Researcher: The target is a PilZ domain-containing protein from Rhizobiaceae.

Target sequence: MSMVMHLAEAKPGKLTTSYKHYYIERPCRILVVGQHLKTKTKYQCLLRHISIGGAMVDFNAHILLPAHFFLQIDGFQEEIGCSQVHRHNSELGVRFNMQLAPEFLSRLIRMNFTSGLI

Starting minibinder: MSIEEVDKDFKKLQDKAKKKIKKAKTPEEVAKLLKEIYKKMAKAAKDFKDKEEVKDLMDFYIRNLLMMLPSKEKKKVIKLLDQ

This is the structural model for those sequences.
């Protein structure tokens, strides 16, 4: 169920050893920013799991990405600033520039389970 | 100078800016802070060769700071930055 994400914003004496991770499979977009705060390019990806500080998404292994981009989860207006942490095959791990608001994460979890009901 | 060094410097400037933005009371104050941060970032990277890469990196950090704001205030700040 939970996976420990590598959330290496190294802060002396304040590293946590675990984050709660939620398995949520939901379409999302990667937004590559440039040209005076605008979005240059959008790519489709699939969220696999998420924590307050990072996420893992499925993304085309053959597309090059910059070190930083935004993630936008389907159904939500929030754009989440991300740093690439690793890529292995189609798995793309990201760390968030700012932790998610707990309210946002709660909405995401609830929306996912509600959408799964008839 | 490498892009990784520039990125570290920009992150430090962003972290300082987060504290100031939390204290700001008006969109005008936030816009002023963001213009100052743009200037500091440009100065910190003045010797970096690829100016387009630096500009894209500055835009990432500034857009991330804008995401701290409620939608209405964010729109006002963006208009002020376009001046």
């Amino acid at each position: 169920m939970s996976m420990v994400m590598h959330l290496a914003e190294a802060k002396p004496g304040k590293l946590t050893t675990s984050y709660k991770h939620y398995y949520i499979e939901r379409p999302c977009r990667i937004l590559v920013v440039g040209q005076h705060l605008k979005t240059k390019t959008k790519y489709q990806c699939l969220l696999r799991h998420i924590s307050i500080g990072g996420a893992m998404v499925d993304f085309n292994a053959h597309i090059l990405l910059p070190a930083h981009f935004f993630l936008q989860i389907d159904g939500f207006q929030e754009e989440i600033g991300c740093s690439q942490v690793h890529r292995h095959n189609s798995e793309l791990g990201v760390r968030f520039n700012m932790q998610l608001a707990p309210e946002f994460l709660s909405r995401l979890i609830r929306m996912n389970f509600t959408s799964g009901l008839i | 100078m490498s892009i990784e060094e520039v990125d570290k410097d920009f992150k430090k400037l962003q972290d300082k800016a987060k504290k100031k933005i939390k204290k700001a009371k008006t969109p005008e104050e936030v816009a002023k802070l963001l213009k100052e941060i743009y200037k500091k970032m440009a100065k910190a990277a003045k010797d970096f060769k690829d100016k387009e890469e630096v500009k894209d990196l500055m835009d990432f950090y500034i857009r991330n700071l804008l995401m701290m704001l409620p939608s209405k205030e964010k729109k006002k700040v963006i208009k002020l930055l376009d001046q």

Modeller: All structures and binding effects here are computed predictions, with no experimental test behind them.

Researcher: The first step changes the binder by D7N, D59G and L65V. D7 hydrogen-bonds to target H68, D59 to the backbone of target H36 and L37, and L65 grazes target M98. Tighter or looser binding?

Modeller: Much looser, by prediction, so the starting design remains our reference. N7 keeps its hydrogen bond, but G59 only brushes target G34 and Q35. Glycine has no side chain to hold that loop, a likely cost, though the changes aren't separated.

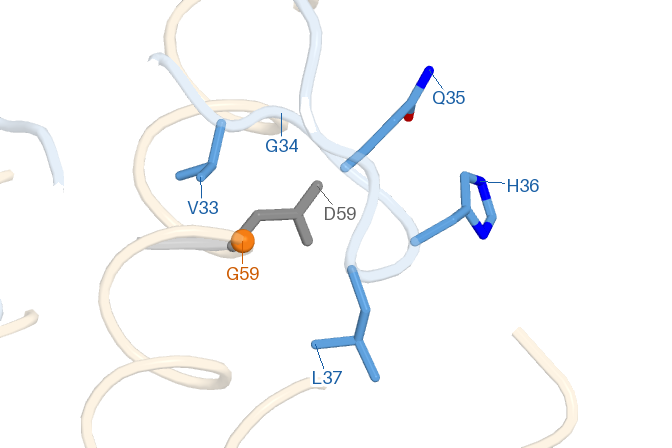
D59G beside target V33 through L37, with the old side chain gray, the new residue orange and the target blue. In every panel, a dashed line is a polar contact in that particular model; a bond that most other predictions lack is treated as absent in the text.

Researcher: Binder Q14 hydrogen-bonds to target N97. R63 lies against target V33 and F70, hydrogen-bonds to L37 and T39, and forms a salt bridge with E79. Is Q14N, R63F and L65T an improvement or a regression?

Modeller: A large predicted regression. The variant has no reliable placement on the target, so contacts cannot tell us why.

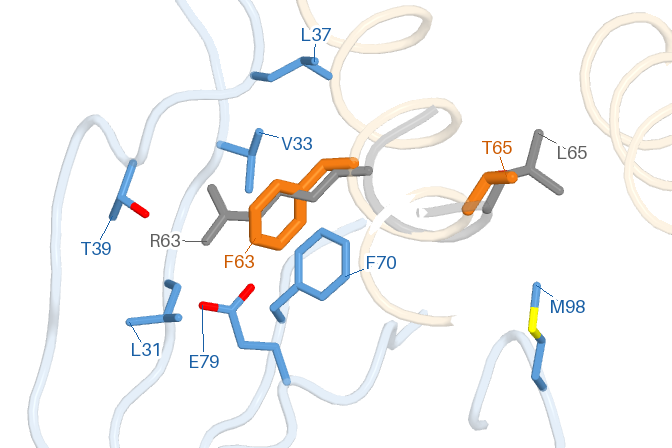
R63F and L65T laid onto the reference pose, near target V33, F70, E79 and M98.

Researcher: Does pairing R63M with Y61I, whose tyrosine skims target H68 and N97, leave binding unchanged?

Modeller: No, predicted binding falls sharply. M63 meets target V33, L37 and F70 but loses arginine's polar links. The binder also shifts, breaking bonds from its D7, D56 and D59, which may compound the damage.

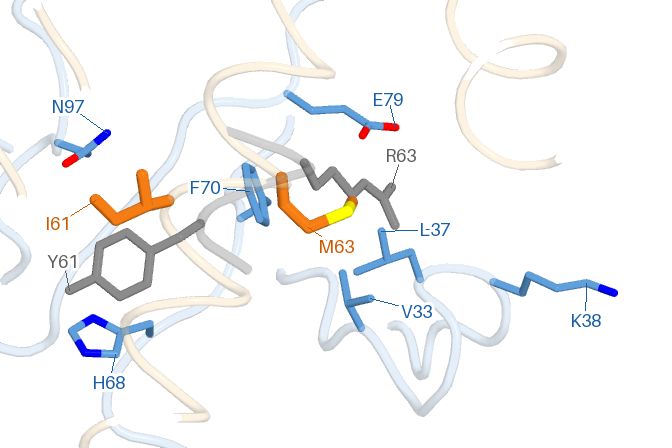
R63M and Y61I with target V33, L37, H68, F70 and N97.

Researcher: Binder F60 nestles against target H68, F69, F70 and G81. Tighter or looser after F60I, R63V and L65A?

Modeller: Far looser in the prediction, with no trustworthy pose. Shrinking two central side chains plausibly leaves too little to cover target F70.

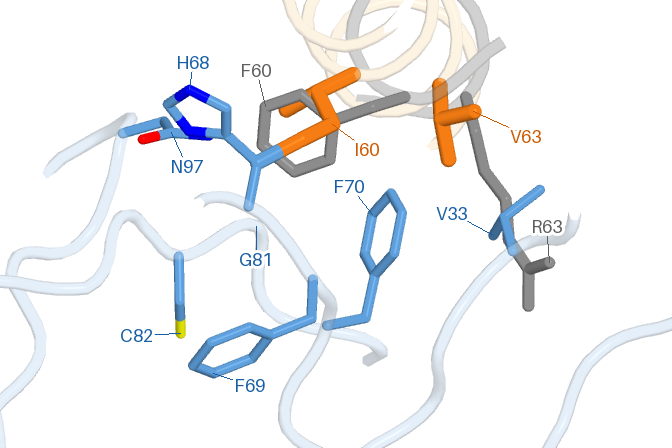
R63V and F60I with target V33, H68, F69, F70 and G81.

Researcher: Binder D9 has no lasting contact, and Y38 just reaches target L37. Is D9A with Y38R better or worse than the reference?

Modeller: Neither; predicted binding is on par, and the pair isn't kept. A9 stays clear and R38 still grazes target L37, suggesting both positions are peripheral.

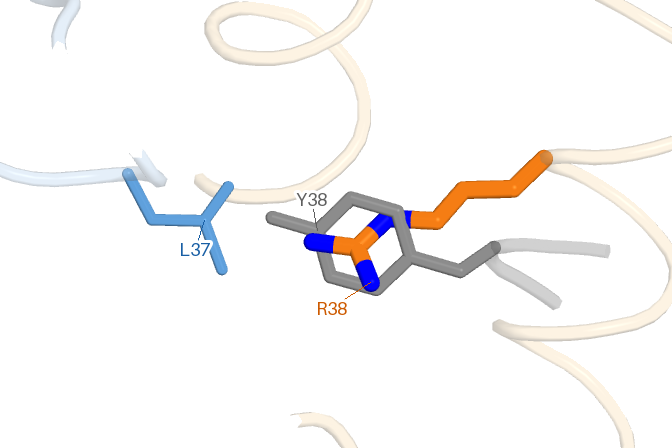
Y38R beside target L37.

Researcher: Binder K11 brushes target N97, while K55 has no steady partner. Do K11Y and K55N leave binding unchanged?

Modeller: No, predicted binding goes up, making this the reference. Y11 still only brushes target N97 and N55 makes no contact, so neither explains it directly. Elsewhere, binder M68 gains target V4 and L7, and binder P70 gains target M5. The benefit may come indirectly, through the target's hydrophobic N-terminal segment.

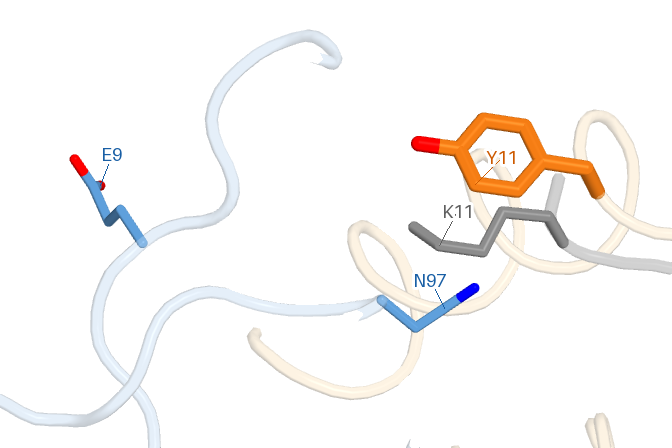
K11Y near target E9 and N97.

Researcher: Binder K18 now rests on target A10 and M98. N64 touches target F70 and hydrogen-bonds to N97, next to the binder's F60. Tighter or looser with K18Q, F60W and N64S?

Modeller: Looser, as modelled. W60 adds target C82, N97 and a hydrogen bond to the F69 backbone, and S64 keeps its bond. But Q18 disengages and binder D59 loses part of its hold. The bigger ring may gain contacts at the expense of the fit nearby.

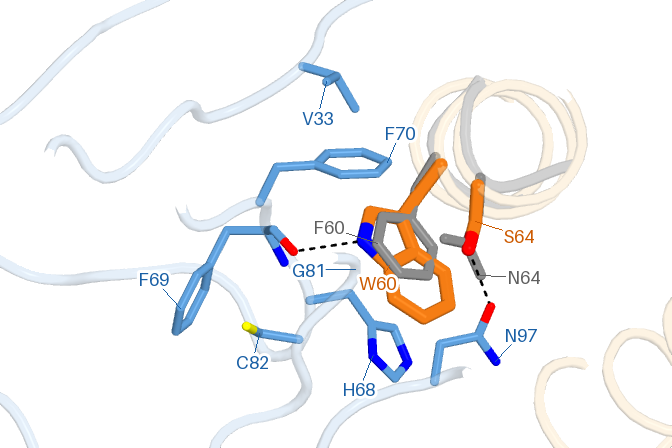
F60W and N64S with target F69, F70, C82 and N97.

Researcher: Binder K22 touches target V4 and makes a backbone hydrogen bond with S2. I62 sits against target L37, and L69 against target M3. Do K22N, I62Y and L69I improve on the reference or fall behind?

Modeller: They fall far behind in predicted binding. Y62 retains target L37, but N22 and I69 lose their partners, again suggesting that the target's N-terminal segment matters.

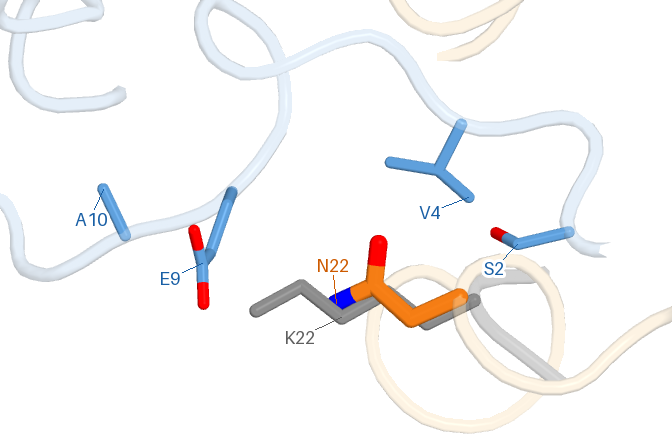
K22N near target S2, V4, E9 and A10.

Researcher: Binder D59 now hydrogen-bonds to the backbone of target Q35, H36 and L37, while D7 still holds target H68. Is binding the same after D7G, Y38L and D59T?

Modeller: No, it is predicted to drop steeply. G7 and L38 make no steady contact, T59 merely rests on target L37, and the pose moves. Threonine probably cannot replace a carboxylate, which can accept hydrogen bonds from a row of backbone amides.

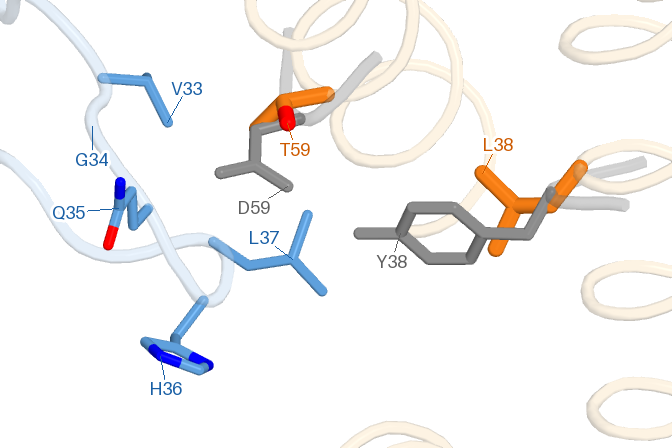
D59T and Y38L beside target V33 through L37.

Researcher: Tighter or looser after Y38R and R63Y, replacing the light touch on target L37 and the salt bridge to target E79?

Modeller: Much looser, computationally. Y63 covers target V33, L37 and F70 and hydrogen-bonds to E79, but binder D59 loses its bond to target L37. Since Y38R was tolerated earlier, the rigid ring at 63 is the likelier cause.

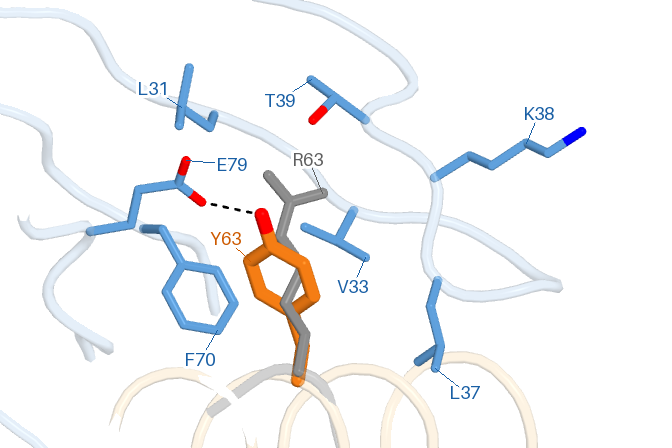
R63Y among target V33, L37, F70 and E79.

Researcher: Binder L69 and E73 both lean on target M3, and K18 on target A10 and M98. Is K18F, L69N and E73F an improvement or a regression?

Modeller: A severe regression in predicted binding. F18 keeps only target M98, N69 and F73 let go, and binder M68 loses target V4 and L7. Releasing that N-terminal segment probably accounts for much of it.

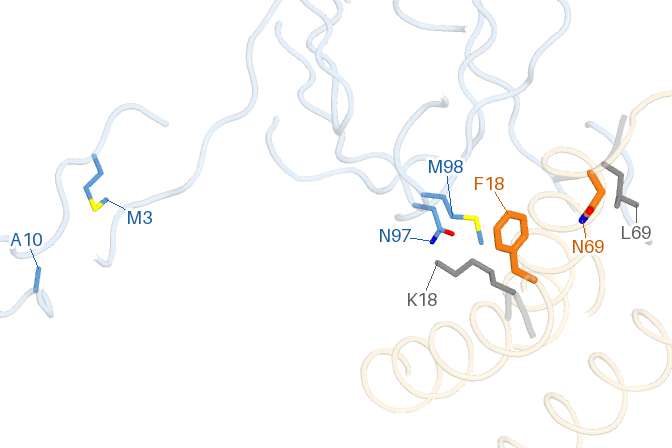
K18F and L69N with target M3, A10, N97 and M98.

Researcher: D7M, Q14S and K22L replace residues hydrogen-bonded to target H68, N97 and S2, respectively. Does binding hold steady?

Modeller: No, expected binding goes far down. Losing polar anchors could be responsible, but the pose is too uncertain to say.

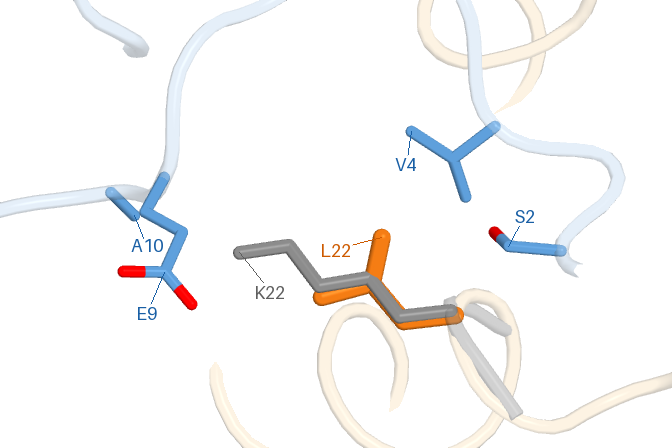
K22L laid onto the reference pose, near target S2, V4, E9 and A10.

Researcher: Binder M67 lies against target E79, the salt-bridge partner of binder R63. Tighter or looser with R63L and M67N?

Modeller: Looser, the prediction says. L63 fits against target V33, L37 and F70, and N67 hydrogen-bonds to the target's E79 backbone. Here those contacts apparently fall short of repaying arginine's lost bonds and the reduced packing of binder D59 and M68.

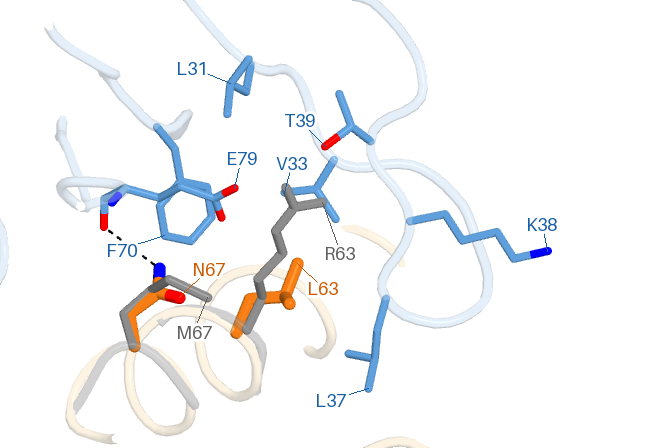
R63L and M67N with target V33, L37, F70 and E79.

Researcher: Q14A, F60L and M67V alter the binder's contacts with target N97, the F70 strand and E79. Improvement or regression?

Modeller: A large modelled regression. L60 keeps phenylalanine's partners, but A14 and V67 scarcely reach the target, and the binder shifts, pulling its D7 off target H68. The smaller side chains may fail to hold the helices in position.

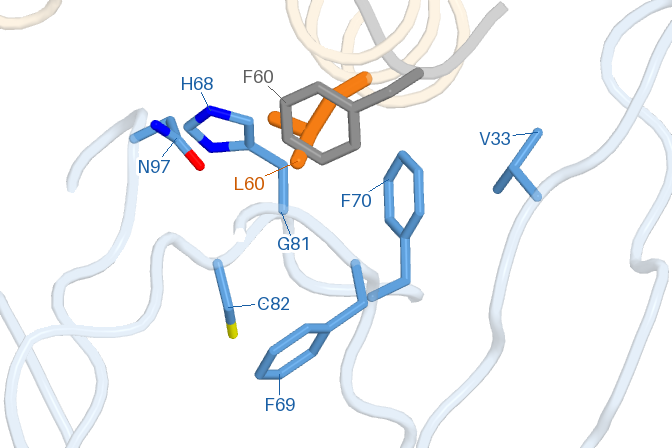
F60L against target H68, F69, F70, G81 and N97.

Researcher: Do D59L and Y61N leave binding unchanged? They replace the aspartate on the target's Q35 to L37 loop and the tyrosine skimming target H68 and N97.

Modeller: No, predicted binding drops heavily. L59 touches only target L37, N61 has no steady partner, and binder D7 and D56 lose their polar links. Glycine, threonine and leucine at 59 all accompany large losses, which points to the aspartate, although it never changes alone.

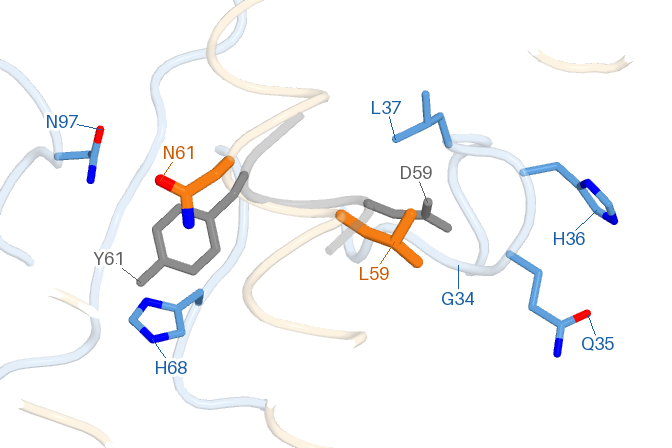
D59L and Y61N with target G34 through L37, H68 and N97.

Researcher: Binder M58 has no stable target contact. Tighter or looser when M58E joins R63L and M67N, the changes facing target F70 and E79?

Modeller: Tighter, by prediction, and this becomes the reference. L63 and N67 make the same contacts as in their earlier pairing, so M58E is what reverses the outcome, yet E58 has no steady target contact. In the binder's fourth helix, K74 gains a salt bridge to target E79 and D82 a hydrogen bond to target H36. E58 may help position that helix, but the contacts don't show how.

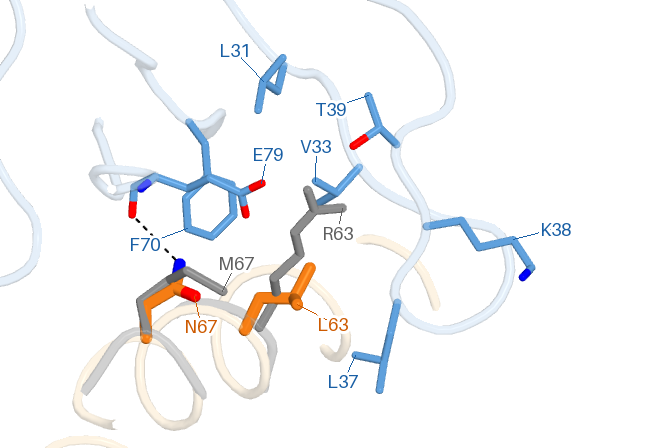
R63L and M67N among target V33, L37, T39, F70 and E79.

Researcher: Binder D56 touches target G34 and pairs with its K40. M68 contacts target V4, M5 and M98, and Y38 grazes target L37. Is Y38H, D56Y and M68H a gain or a setback?

Modeller: A predicted setback. Y56 trades the salt bridge for backbone hydrogen bonds to target V33 and H68. Binder H38 loses contact, and the new histidine at 68 keeps only target M98. The lost charge pair and N-terminal contacts may outweigh what tyrosine adds.

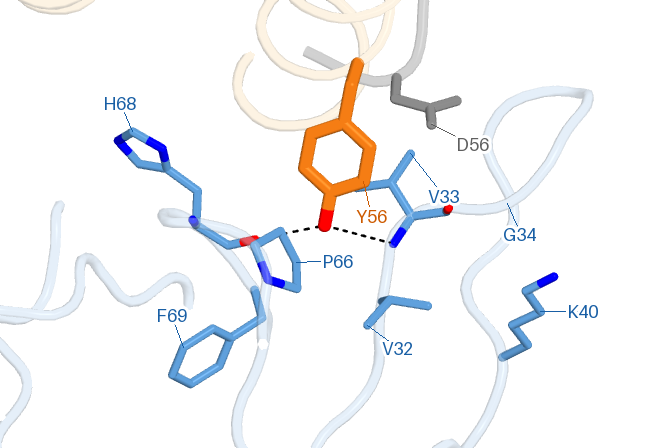
D56Y near target V33, G34, K40, P66 and H68.

Researcher: Binder D7 still bonds to target H68, K22 now only skims target V4 and L7, and L66 grazes target L37. Do D7E, K22R and L66I leave binding unchanged?

Modeller: Yes, essentially unchanged in the prediction, so the reference stays. E7 loses its bond, R22 makes a backbone hydrogen bond with target S2, and I66 remains marginal. Gains and losses from these conservative changes may cancel.

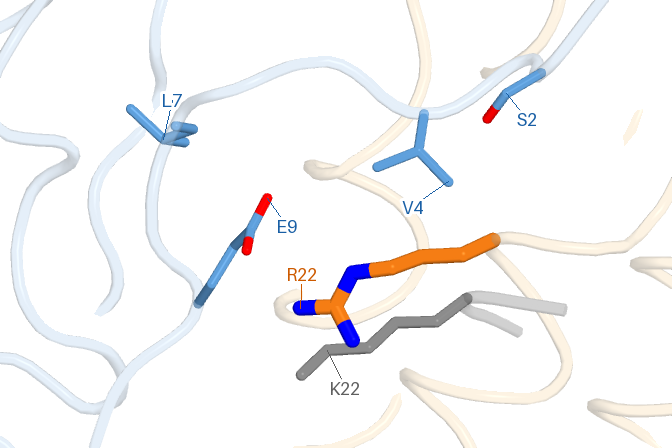
K22R near target S2, V4, L7 and E9.

Researcher: Which design comes out best overall?

Modeller: The one carrying K11Y, K55N, M58E, R63L and M67N. It is predicted to bind far better than the start, with a confidently modelled interface.

Final sequence: MSIEEVDKDFYKLQDKAKKKIKKAKTPEEVAKLLKEIYKKMAKAAKDFKDKEEVNDLEDFYILNLLNMLPSKEKKKVIKLLDQ

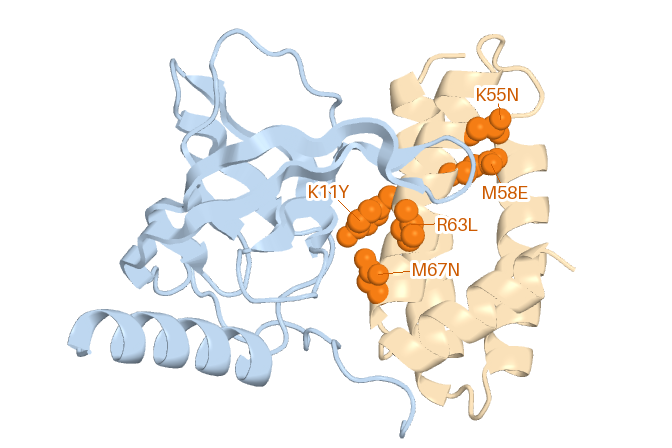
The final complex, with the target pale blue, the binder pale orange and side chains that differ from the start as orange spheres.

Researcher: What does this target want from a binder?

Modeller: The predictions favor a third helix with a hydrophobic center and polar edges. Binder F60 covers the target's F70 strand, with N64 alongside, while D59 holds the backbone of the target's Q35 to L37 loop and D56 pairs with target K40. Leucine at 63 suits target V33, L37 and F70, with N67 bonding to target E79, but that pair comes out ahead only with E58.

Around this center, they favor hydrophobic M68 and L69 against the target's N-terminal segment, and polar D7, Q14, K74 and D82 facing target H68, N97, E79 and H36, respectively. Because changes come in groups, the cautions are inferences: avoid removing the carboxylate at binder 59, resizing F60, putting an aromatic ring at 63, or making 68 and 69 polar.